# Minibinder design against arsenite methyltransferase

The target was arsenite methyltransferase.

Target sequence: MEHPQRFQHAGHSTQSLLDAKTVLKTIGLKAGDVFLDAGSGSGYLSLAASEIVGEKGKVYAVDIDEPSIDILKKEISDRKIKNIESIVADMTDKTPLATHSIDICLMANVLHGFVENQETTGVMIEITRVLKFGGTLAIVEFKKTRDIPGPPLNVKLSPQQVAAVITPYRYRKEQVVEVGPYHYVSLFIKK

Starting binder sequence: MDESEELRDTVLLIYDALKNSEDGDFKISEEQFIDLFESGEKARKEGGDDFDSEDWFFKYIKKHNINIENKPMLRRMLRAFLRVMKYFRRRRR

A model of the two together, with the target as the first chain:
């Protein structure tokens, strides 16, 4: 059987197409939260999340791409940010993150890649491990329509396809909210 | 949580995920599924770096007369098995 070619992510495209504050408000991020940006790229959403969770909160920015994490580390240092930990790790494997430590986990524009690469089992067991019971898993994806940015139409995921990936792992689907002209957020609660 | 308890919890999560999926007939019992993964992890530890997880999986299936005619489900089980074997092999930084 032939495997599909591994899909690559374009981290900086999120920055130009998606308002960070709108996303983070939509997912319910609050001061004091422990937030995981799973597949952070160079940290566009992580940097915004750092301001919201504040000094009593924490941001973990995880990406497999070391150059992207290096960019984020420089930004953290330049801004003297103290509440982001950036980690080079494969989210489909066990990460250094502690079990039941995360209040809100975000996967922004990355789930379609995990689906295309047949990697959802690994990422779901790891996210489920680190997320607290009752914690939120938030999925941001491009609307599954033609003539908008994002991956090819056949790689784009509908909210129903996202739910089919997530809910079998003991999650309750909450809501789907459109964000800007190109994206939606699907929210799930770990049971 | 010790490593064997973590493995069993992970395997049960995967079992539920496969059972709750839309791929149809899922007839392996919970006990057999746990044994597949726990025996595989034991064999991996004993076999070290040269352990061939995929070969071991199919030998186990054959030895225990596990008949999964649904090829998509069998492939999902294999991928889950391989992922778990990799997941518990990873070393911390």
């Amino acid at each position: 059987m032939e495997h599909p070619q591994r899909f690559q992510h374009a981290g900086h495209s999120t920055q130009s197409l998606l308002d960070a504050k709108t996303v983070l408000k939509t997912i319910g991020l609050k001061a004091g939260d422990v937030f995981l940006d799973a597949g952070s790229g160079s940290g566009y959403l992580s940097l915004a999340a750092s301001e919201i969770v504040g000094e009593k909160g924490k941001v973990y920015a995880v990406d497999i791409d070391e150059p992207s994490i290096d960019i984020l580390k420089k930004e953290i240092s330049d801004r003297k940010i103290k509440n982001i930990e950036s980690i080079v790790a494969d989210m489909t494997d066990k990460t250094p993150l502690a079990t039941h430590s995360i209040d809100i986990c975000l996967m922004a524009n990355v789930l379609h890649g995990f689906v295309e690469n047949q990697e959802t089992t690994g990422v779901m067991i790891e996210i489920t491990r680190v997320l607290k019971f009752g914690g939120t898993l938030a999925i941001v994806e491009f609307k599954k329509t033609r003539d908008i940015p994002g991956p090819p139409l056949n790689v784009k995921l509908s909210p129903q396809q996202v739910a089919a990936v997530i809910t079998p792992y003991r999650y309750r689907k909450e809501q789907v909210v459109e964000v800007g002209p190109y994206h939606y957020v699907s929210l799930f609660i770990k049971k | 949580m010790d490593e064997s308890e973590e493995l069993r919890d992970t395997v049960l999560l995967i079992y539920d995920a496969l059972k709750n999926s839309e791929d149809g007939d899922f007839k392996i019992s919970e006990e057999q599924f746990i044994d597949l993964f726990e025996s595989g992890e034991k064999a991996r530890k004993e076999g070290g770096d040269d352990f061939d997880s995929e070969d071991w999986f199919f030998k186990y299936i054959k030895k225990h007369n596990i008949n999964i005619e649904n090829k998509p489900m069998l492939r999902r089980m294999l991928r889950a098995f391989l992922r778990v074997m990799k997941y518990f092999r990873r070393r911390r930084r």

All structures here were modeled, so every effect on binding is a prediction and none is a measurement.

## 1. Thr10Val and Arg92Glu

With Thr10Val and Arg92Glu, the binder's predicted engagement with the target was impaired relative to the baseline (the best design so far, here the starting one). Thr10, in the binder's helix 1, lay against the target's Ile125, and the similarly shaped valine did the same. Binder position 92, in a loop, had no lasting hold on the target as either arginine or glutamate. The contacts did not explain the decline, and neither edit was kept.

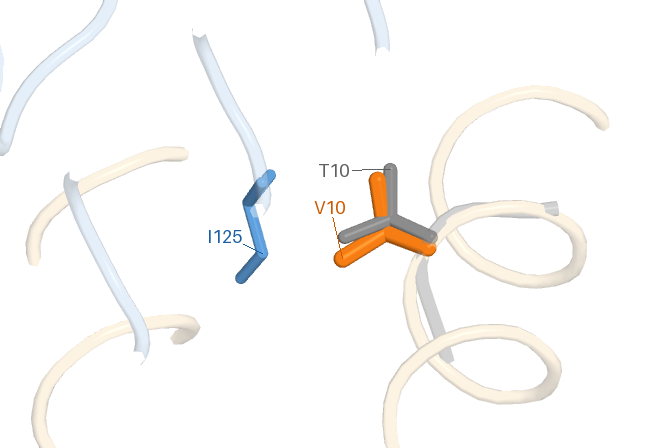
Thr10Val beside the target's Ile125, with the old side chain in gray, the new one in orange and target residues in blue. Throughout, dashed lines are the polar contacts of just the one model drawn; the text counts only contacts that most of the models share.

## 2. Thr10Ala

When Thr10Ala was introduced alone, modeled binding weakened. Threonine had rested against the target's Ile125, whereas the shorter alanine only grazed it. In this setting, the smaller side chain probably left that hydrophobic surface less well covered. The starting design remained the baseline.

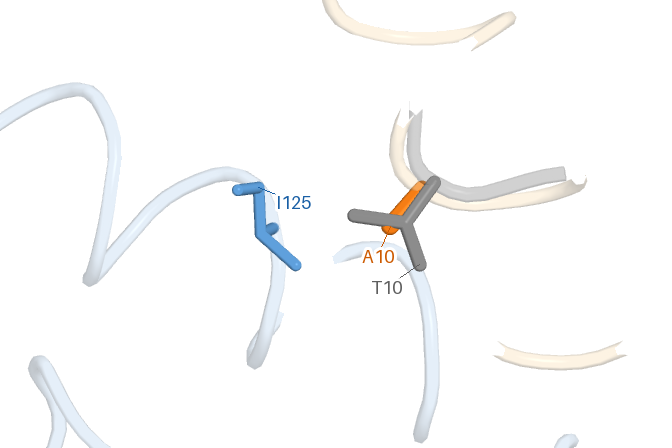
Thr10Ala and the target's Ile125.

## 3. Arg79Tyr

For Arg79Tyr, the prediction was essentially no change from the baseline. Arg79, in the binder's helix 4, lay along the target's Gln118 and hydrogen-bonded to it, and tyrosine reproduced both interactions. A neutral glutamine needs no charged partner, so a long side chain with a polar tip may have been enough. The edit was not carried forward.

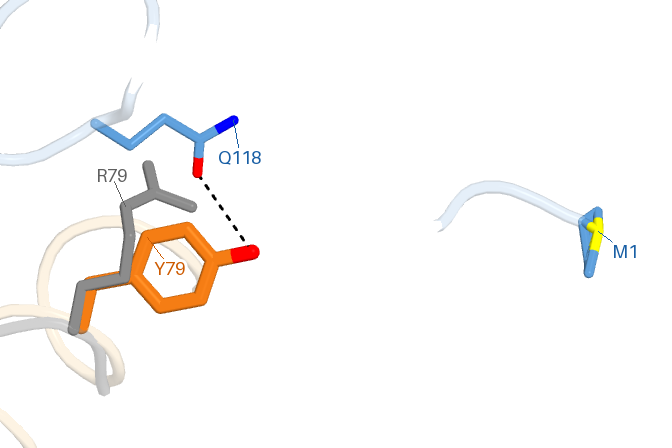
Arg79Tyr with the target's Met1 and Gln118.

## 4. Tyr87Gln and Arg90Tyr

The predicted affinity of the mutant with Tyr87Gln and Arg90Tyr sank below the baseline. Tyr87, in the binder's helix 4, had nestled among the target's Asp93, Lys94, Ile125 and Glu126, with hydrogen bonds to Glu126 and Arg129. Glutamine retained only the contact with Lys94. The binder's loop residue Arg90 had formed a salt bridge with the target's Asp93, while tyrosine there found no stable partner.

The binder also shifted on the target. Its Glu6 and Thr10 let go of the target's Lys94 and Ile125, respectively, and its Arg83 traded a salt bridge to the target's Asp93 for other nearby contacts. Losing either the ring or the charge could have caused the decline, and both edits were dropped.

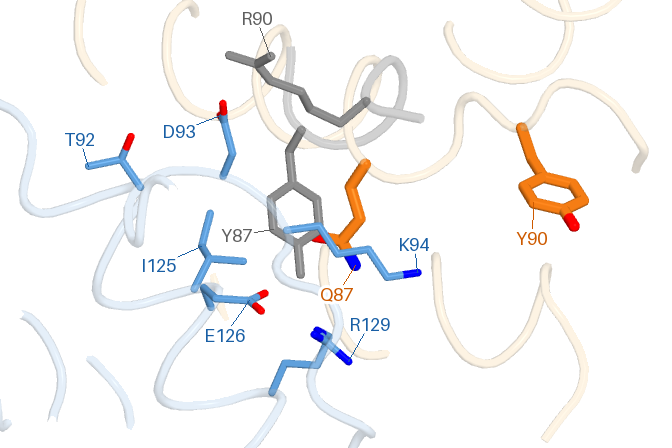
Tyr87Gln and Arg90Tyr with the target's Thr92, Asp93, Lys94, Ile125, Glu126 and Arg129.

## 5. Arg75Leu

When the binder took on Arg75Leu, its expected engagement with the target was preserved. Neither side chain at this helix 4 position made a consistent contact with the target, which plausibly explained the tolerance. Elsewhere, the binder's Asn20 gained a hydrogen bond to the backbone of the target's Pro168, without evident benefit. The baseline stayed as it was.

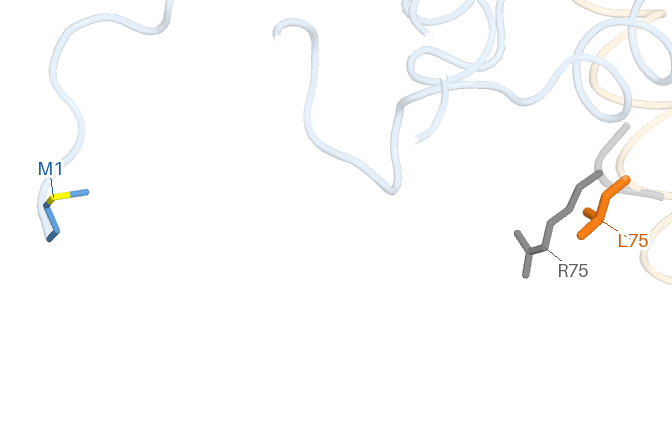
Arg75Leu and the target's Met1.

## 6. Thr10Ala and Arg83Asn

When Thr10Ala and Arg83Asn were introduced together, computed binding improved. Arg83, in the binder's helix 4, had touched the target's Gly122 and reached to a target loop, hydrogen-bonding to Thr92 and pairing with Asp93. The shorter asparagine settled against the target's Glu119, Thr121 and Gly122 and hydrogen-bonded to the backbone of Gln118, Thr121 and Gly122. A compact amide suits such a spot, since glycine has no side chain to shield the main chain.

The binder's Lys86 picked up a salt bridge to the target's Asp90 and a hydrogen bond to its Thr92. In helix 1, Ala10 now sat against the target's Ile125, and Asn20 bonded to the backbone of the target's Pro168. Because Thr10Ala alone had been unfavorable, the gain probably came from Arg83Asn, at least in combination with alanine. Both edits entered the new baseline.

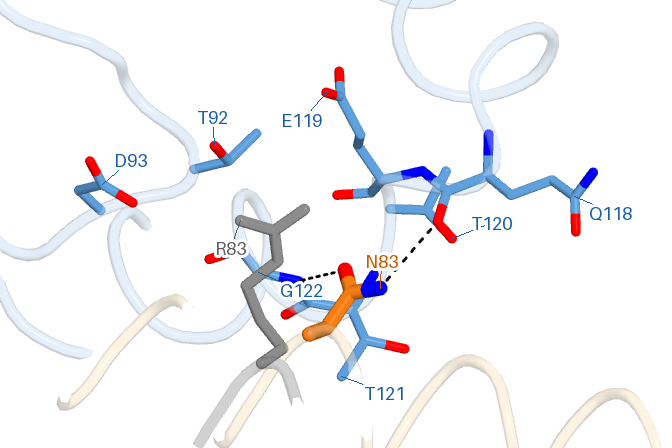
Arg83Asn with the target's Thr92, Asp93 and Gln118 through Gly122.

## 7. Arg91Tyr

Arg91Tyr brought no real change from the baseline in the prediction. In that baseline, the binder's loop residue Arg91 formed a salt bridge with the target's Asp93, and tyrosine leaned on the neighboring Lys94 instead. An aromatic ring can lie along the hydrocarbon stretch of a lysine, so the new contact may have offset the lost one. The edit was not retained.

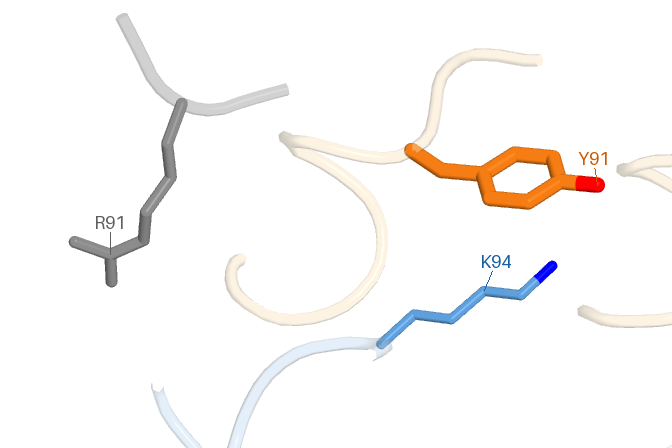
Arg91Tyr and the target's Lys94, with the old binder superimposed on the new pose.

## 8. Asn83Lys

The Asn83Lys mutant's modeled affinity fell below the baseline. Lysine behaved much as the original arginine had, touching the target's Gly122, hydrogen-bonding to Thr92 and forming a salt bridge with Asp93. Asparagine's bonds to the target backbone at Gln118, Thr121 and Gly122 disappeared. The binder's Lys86 lost the target's Asp90 and Thr92, and its Ala10 came away from the target's Ile125, although its Tyr87 regained a hydrogen bond to the target's Arg129.

A long, positive side chain here seemed to compete with Lys86 for the same target loop while giving up the close backbone fit. Asn83 stayed in the baseline.

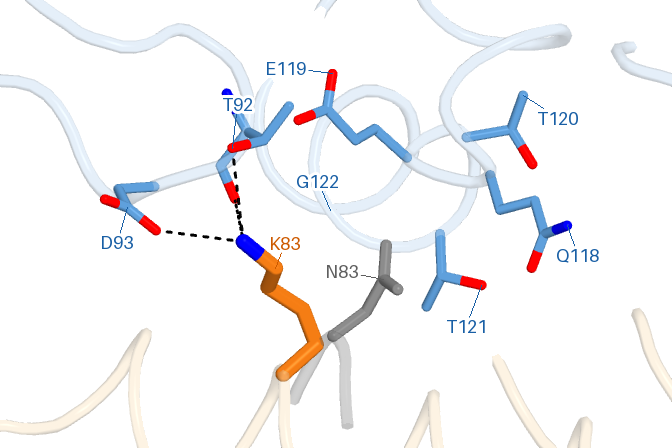
Asn83Lys with the target's Thr92, Asp93 and Gln118 through Gly122.

## 9. Leu13Asp

With Leu13Asp, the binder's predicted engagement was severely impaired. Leu13, in helix 1, had fitted against the target's Thr128, Tyr169 and Arg170. The mutant could not be placed on the target reliably, so its contacts were unknown. Burying a carboxylate where leucine had covered a largely nonpolar surface was probably too costly, even with an arginine nearby. Leu13 was kept.

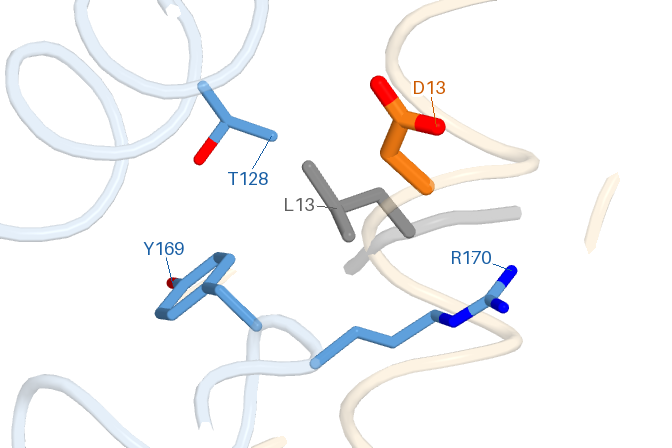
Leu13Asp with the target's Thr128, Tyr169 and Arg170.

## 10. Leu12Ile and Tyr87Thr

When Leu12Ile and Tyr87Thr were introduced, expected binding weakened sharply. Position 12, in the binder's helix 1, only brushed the target's Arg170 with either side chain. Threonine at position 87 reached just the target's Asp93, losing tyrosine's contacts with Lys94, Ile125 and Glu126, including the hydrogen bond to Glu126. The binder's Asn83 also lost its backbone bonds to the target's Gln118 and Thr121, and its Lys86 lost the salt bridge to the target's Asp93.

The contacts pointed to the missing ring, though an effect of isoleucine on helix 1 could not be excluded. Neither edit was adopted.

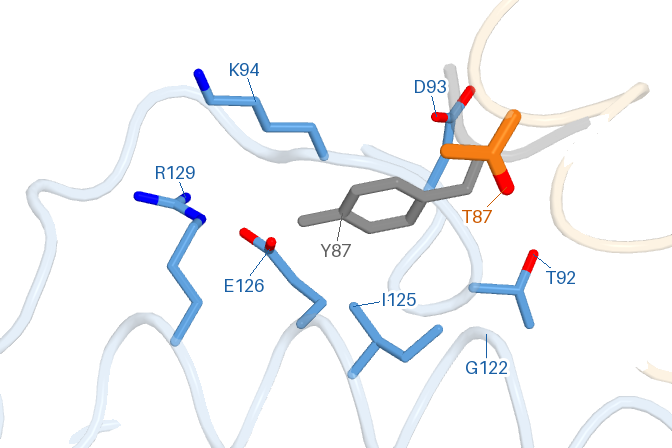
Tyr87Thr with the target's Thr92, Asp93, Lys94, Gly122, Ile125, Glu126 and Arg129.

## 11. Val84Leu and Tyr87Glu

For Val84Leu with Tyr87Glu, the prediction was a large regression from the baseline. Val84, in the binder's helix 4, had made only glancing contact with the target's Ile125, and the mutant yielded no trustworthy bound arrangement. Glutamate at position 87 would have replaced the ring with a negative charge near the target's Asp93 and Glu126, inviting repulsion. The larger leucine might also have crowded its surroundings. The effects could not be separated, and both edits were discarded.

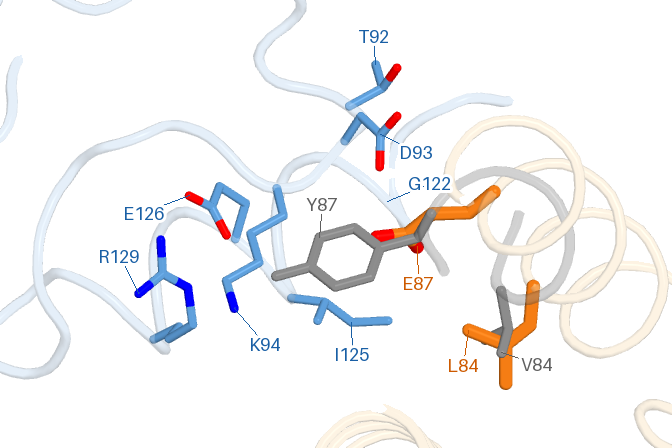
Val84Leu and Tyr87Glu with the target's Thr92, Asp93, Lys94, Gly122, Ile125, Glu126 and Arg129.

## 12. Ala80Glu and Asn83Tyr

The computed affinity of the mutant with Ala80Glu and Asn83Tyr dropped far below the baseline. Ala80, in the binder's helix 4, had scarcely reached the target's Thr121, whereas glutamate lay against it and formed a hydrogen bond. Tyr83 contacted the target's Gly122 and Ile125 and bonded to the backbone of Thr92, abandoning asparagine's backbone bonds.

The binder's Lys86 again lost the target's Asp90 and Thr92, and its Arg79 no longer lay along the target's Gln118, while its Arg91 gained contact with the target's Lys94. The ring may have been too bulky for asparagine's niche, but glutamate could have contributed too. The baseline was unchanged.

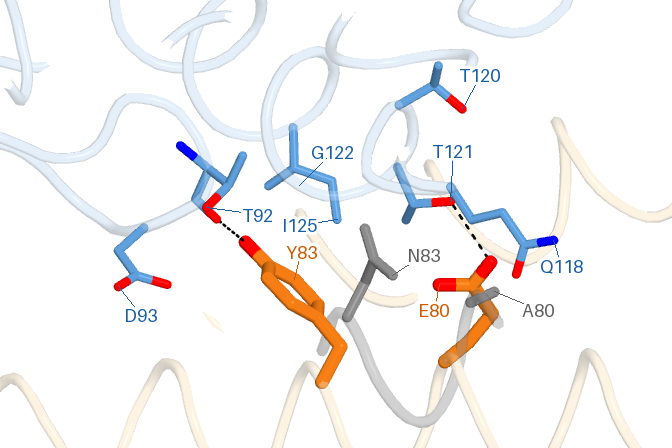
Ala80Glu and Asn83Tyr with the target's Thr92, Asp93, Gln118, Thr120, Thr121, Gly122 and Ile125.

## 13. Glu6Asp and Ala80Ser

When the binder took on Glu6Asp and Ala80Ser, its modeled engagement was preserved. Aspartate at position 6, in helix 1, maintained glutamate's salt bridge to the target's Lys94, suggesting that either length of acid could reach. Serine at position 80 added packing and a hydrogen bond with the target's Thr121, yet the pair of edits offered no net gain. Neither was carried forward.

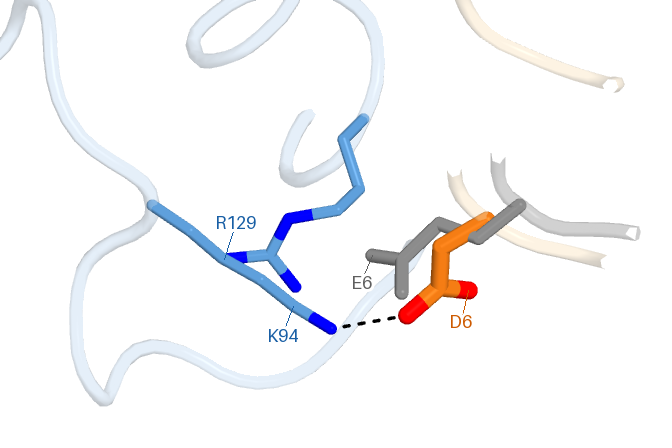
Glu6Asp with the target's Lys94 and Arg129.

## 14. Ile14Val

When Ile14Val was introduced, predicted binding improved. Both side chains at this helix 1 position rested on the target's Thr121 and Ile125, so the contacts alone did not explain the gain. Valine keeps the branched, nonpolar shape while being a carbon smaller, which may have let the helices sit together more comfortably. This mutant became the baseline.

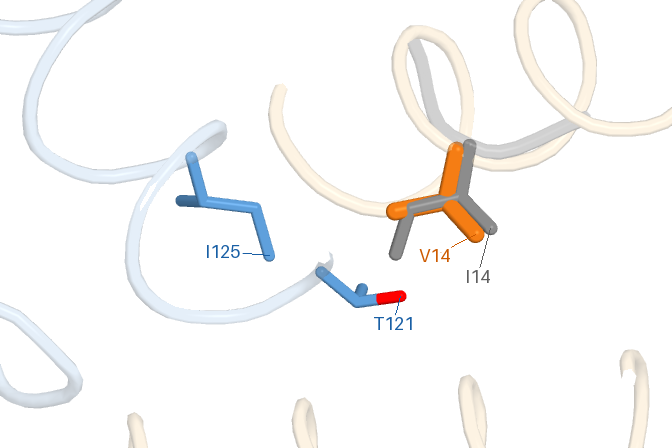
Ile14Val with the target's Thr121 and Ile125.

## 15. Asn20Ile and Asn83Tyr

For Asn20Ile with Asn83Tyr, the predicted result was a steep decline from the baseline. Isoleucine at position 20, in the binder's helix 1, still touched the target's Pro168 but could not supply asparagine's hydrogen bond to its backbone. Tyr83 gave up asparagine's backbone bonds and spread across the target's Thr92, Asp93, Gly122, Ile125 and Glu126, hydrogen-bonding to Glu126.

The binder moved, and its Glu6, Ala10 and Val14 lost the target's Lys94, Ile125 and Thr121, respectively. Both mutants containing Tyr83 fared very poorly, which suggested that its bulk was disruptive, although it was never tested alone. Neither edit was kept.

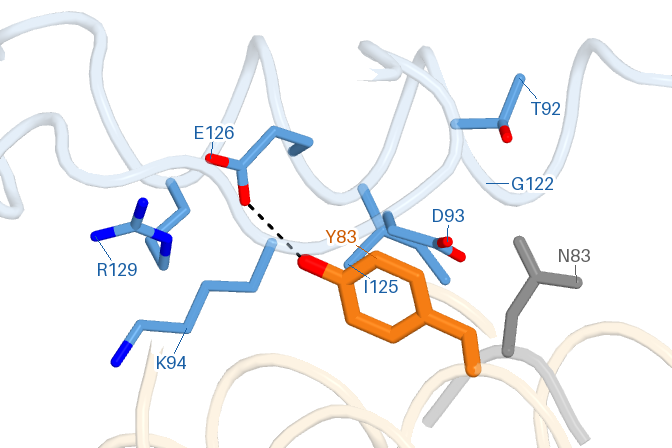
Asn83Tyr with the target's Thr92, Asp93, Lys94, Gly122, Ile125, Glu126 and Arg129, with the old binder superimposed on the new pose.

## The final design

The best design was mutant 14, carrying Thr10Ala, Ile14Val and Arg83Asn. Its predicted binding was far better than that of the starting design, and its interface was modeled with confidence.

Final binder sequence: MDESEELRDAVLLVYDALKNSEDGDFKISEEQFIDLFESGEKARKEGGDDFDSEDWFFKYIKKHNINIENKPMLRRMLRAFLNVMKYFRRRRR

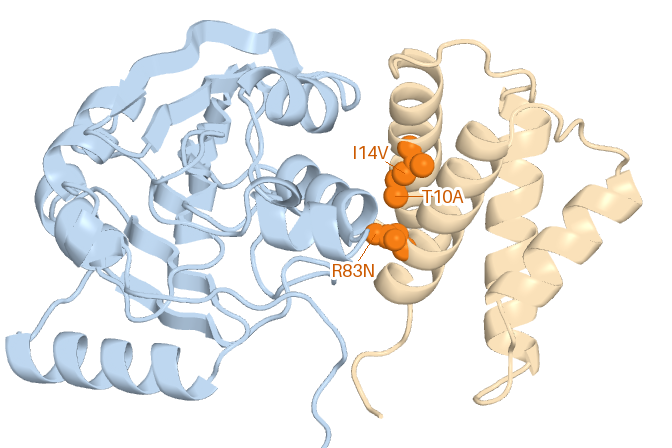
The whole final complex, with the target in pale blue, the binder in pale orange and the side chains that differ from the start as orange spheres.

## What the predictions favored for this target

On binder helix 1, the predictions favored compact nonpolar side chains against the target's Thr121 and Ile125: valine at position 14 and, alongside Asn83, alanine at position 10. Leu13 covered the target's Thr128, Tyr169 and Arg170, with Ala17 against Pro168 and Tyr169. Polar residues flanked this patch, with an acid at position 6 for the target's Lys94, Asp16 for its Arg170 and Asn20 for its Pro168 backbone.

On helix 4, they favored a short amide at position 83 to bind the target backbone around Gly122, leaving the binder's Lys86 to engage the target's Asp90, Thr92 and Asp93. Position 87 was best served by tyrosine, spanning the target's Asp93, Lys94, Ile125 and Glu126. Binder positions 75, 79 and 91 tolerated the replacements tried.

The predictions argued against an acid at binder position 13, long or bulky side chains at 83, and small or acidic replacements for Tyr87, though the evidence at 87 came entirely from paired edits.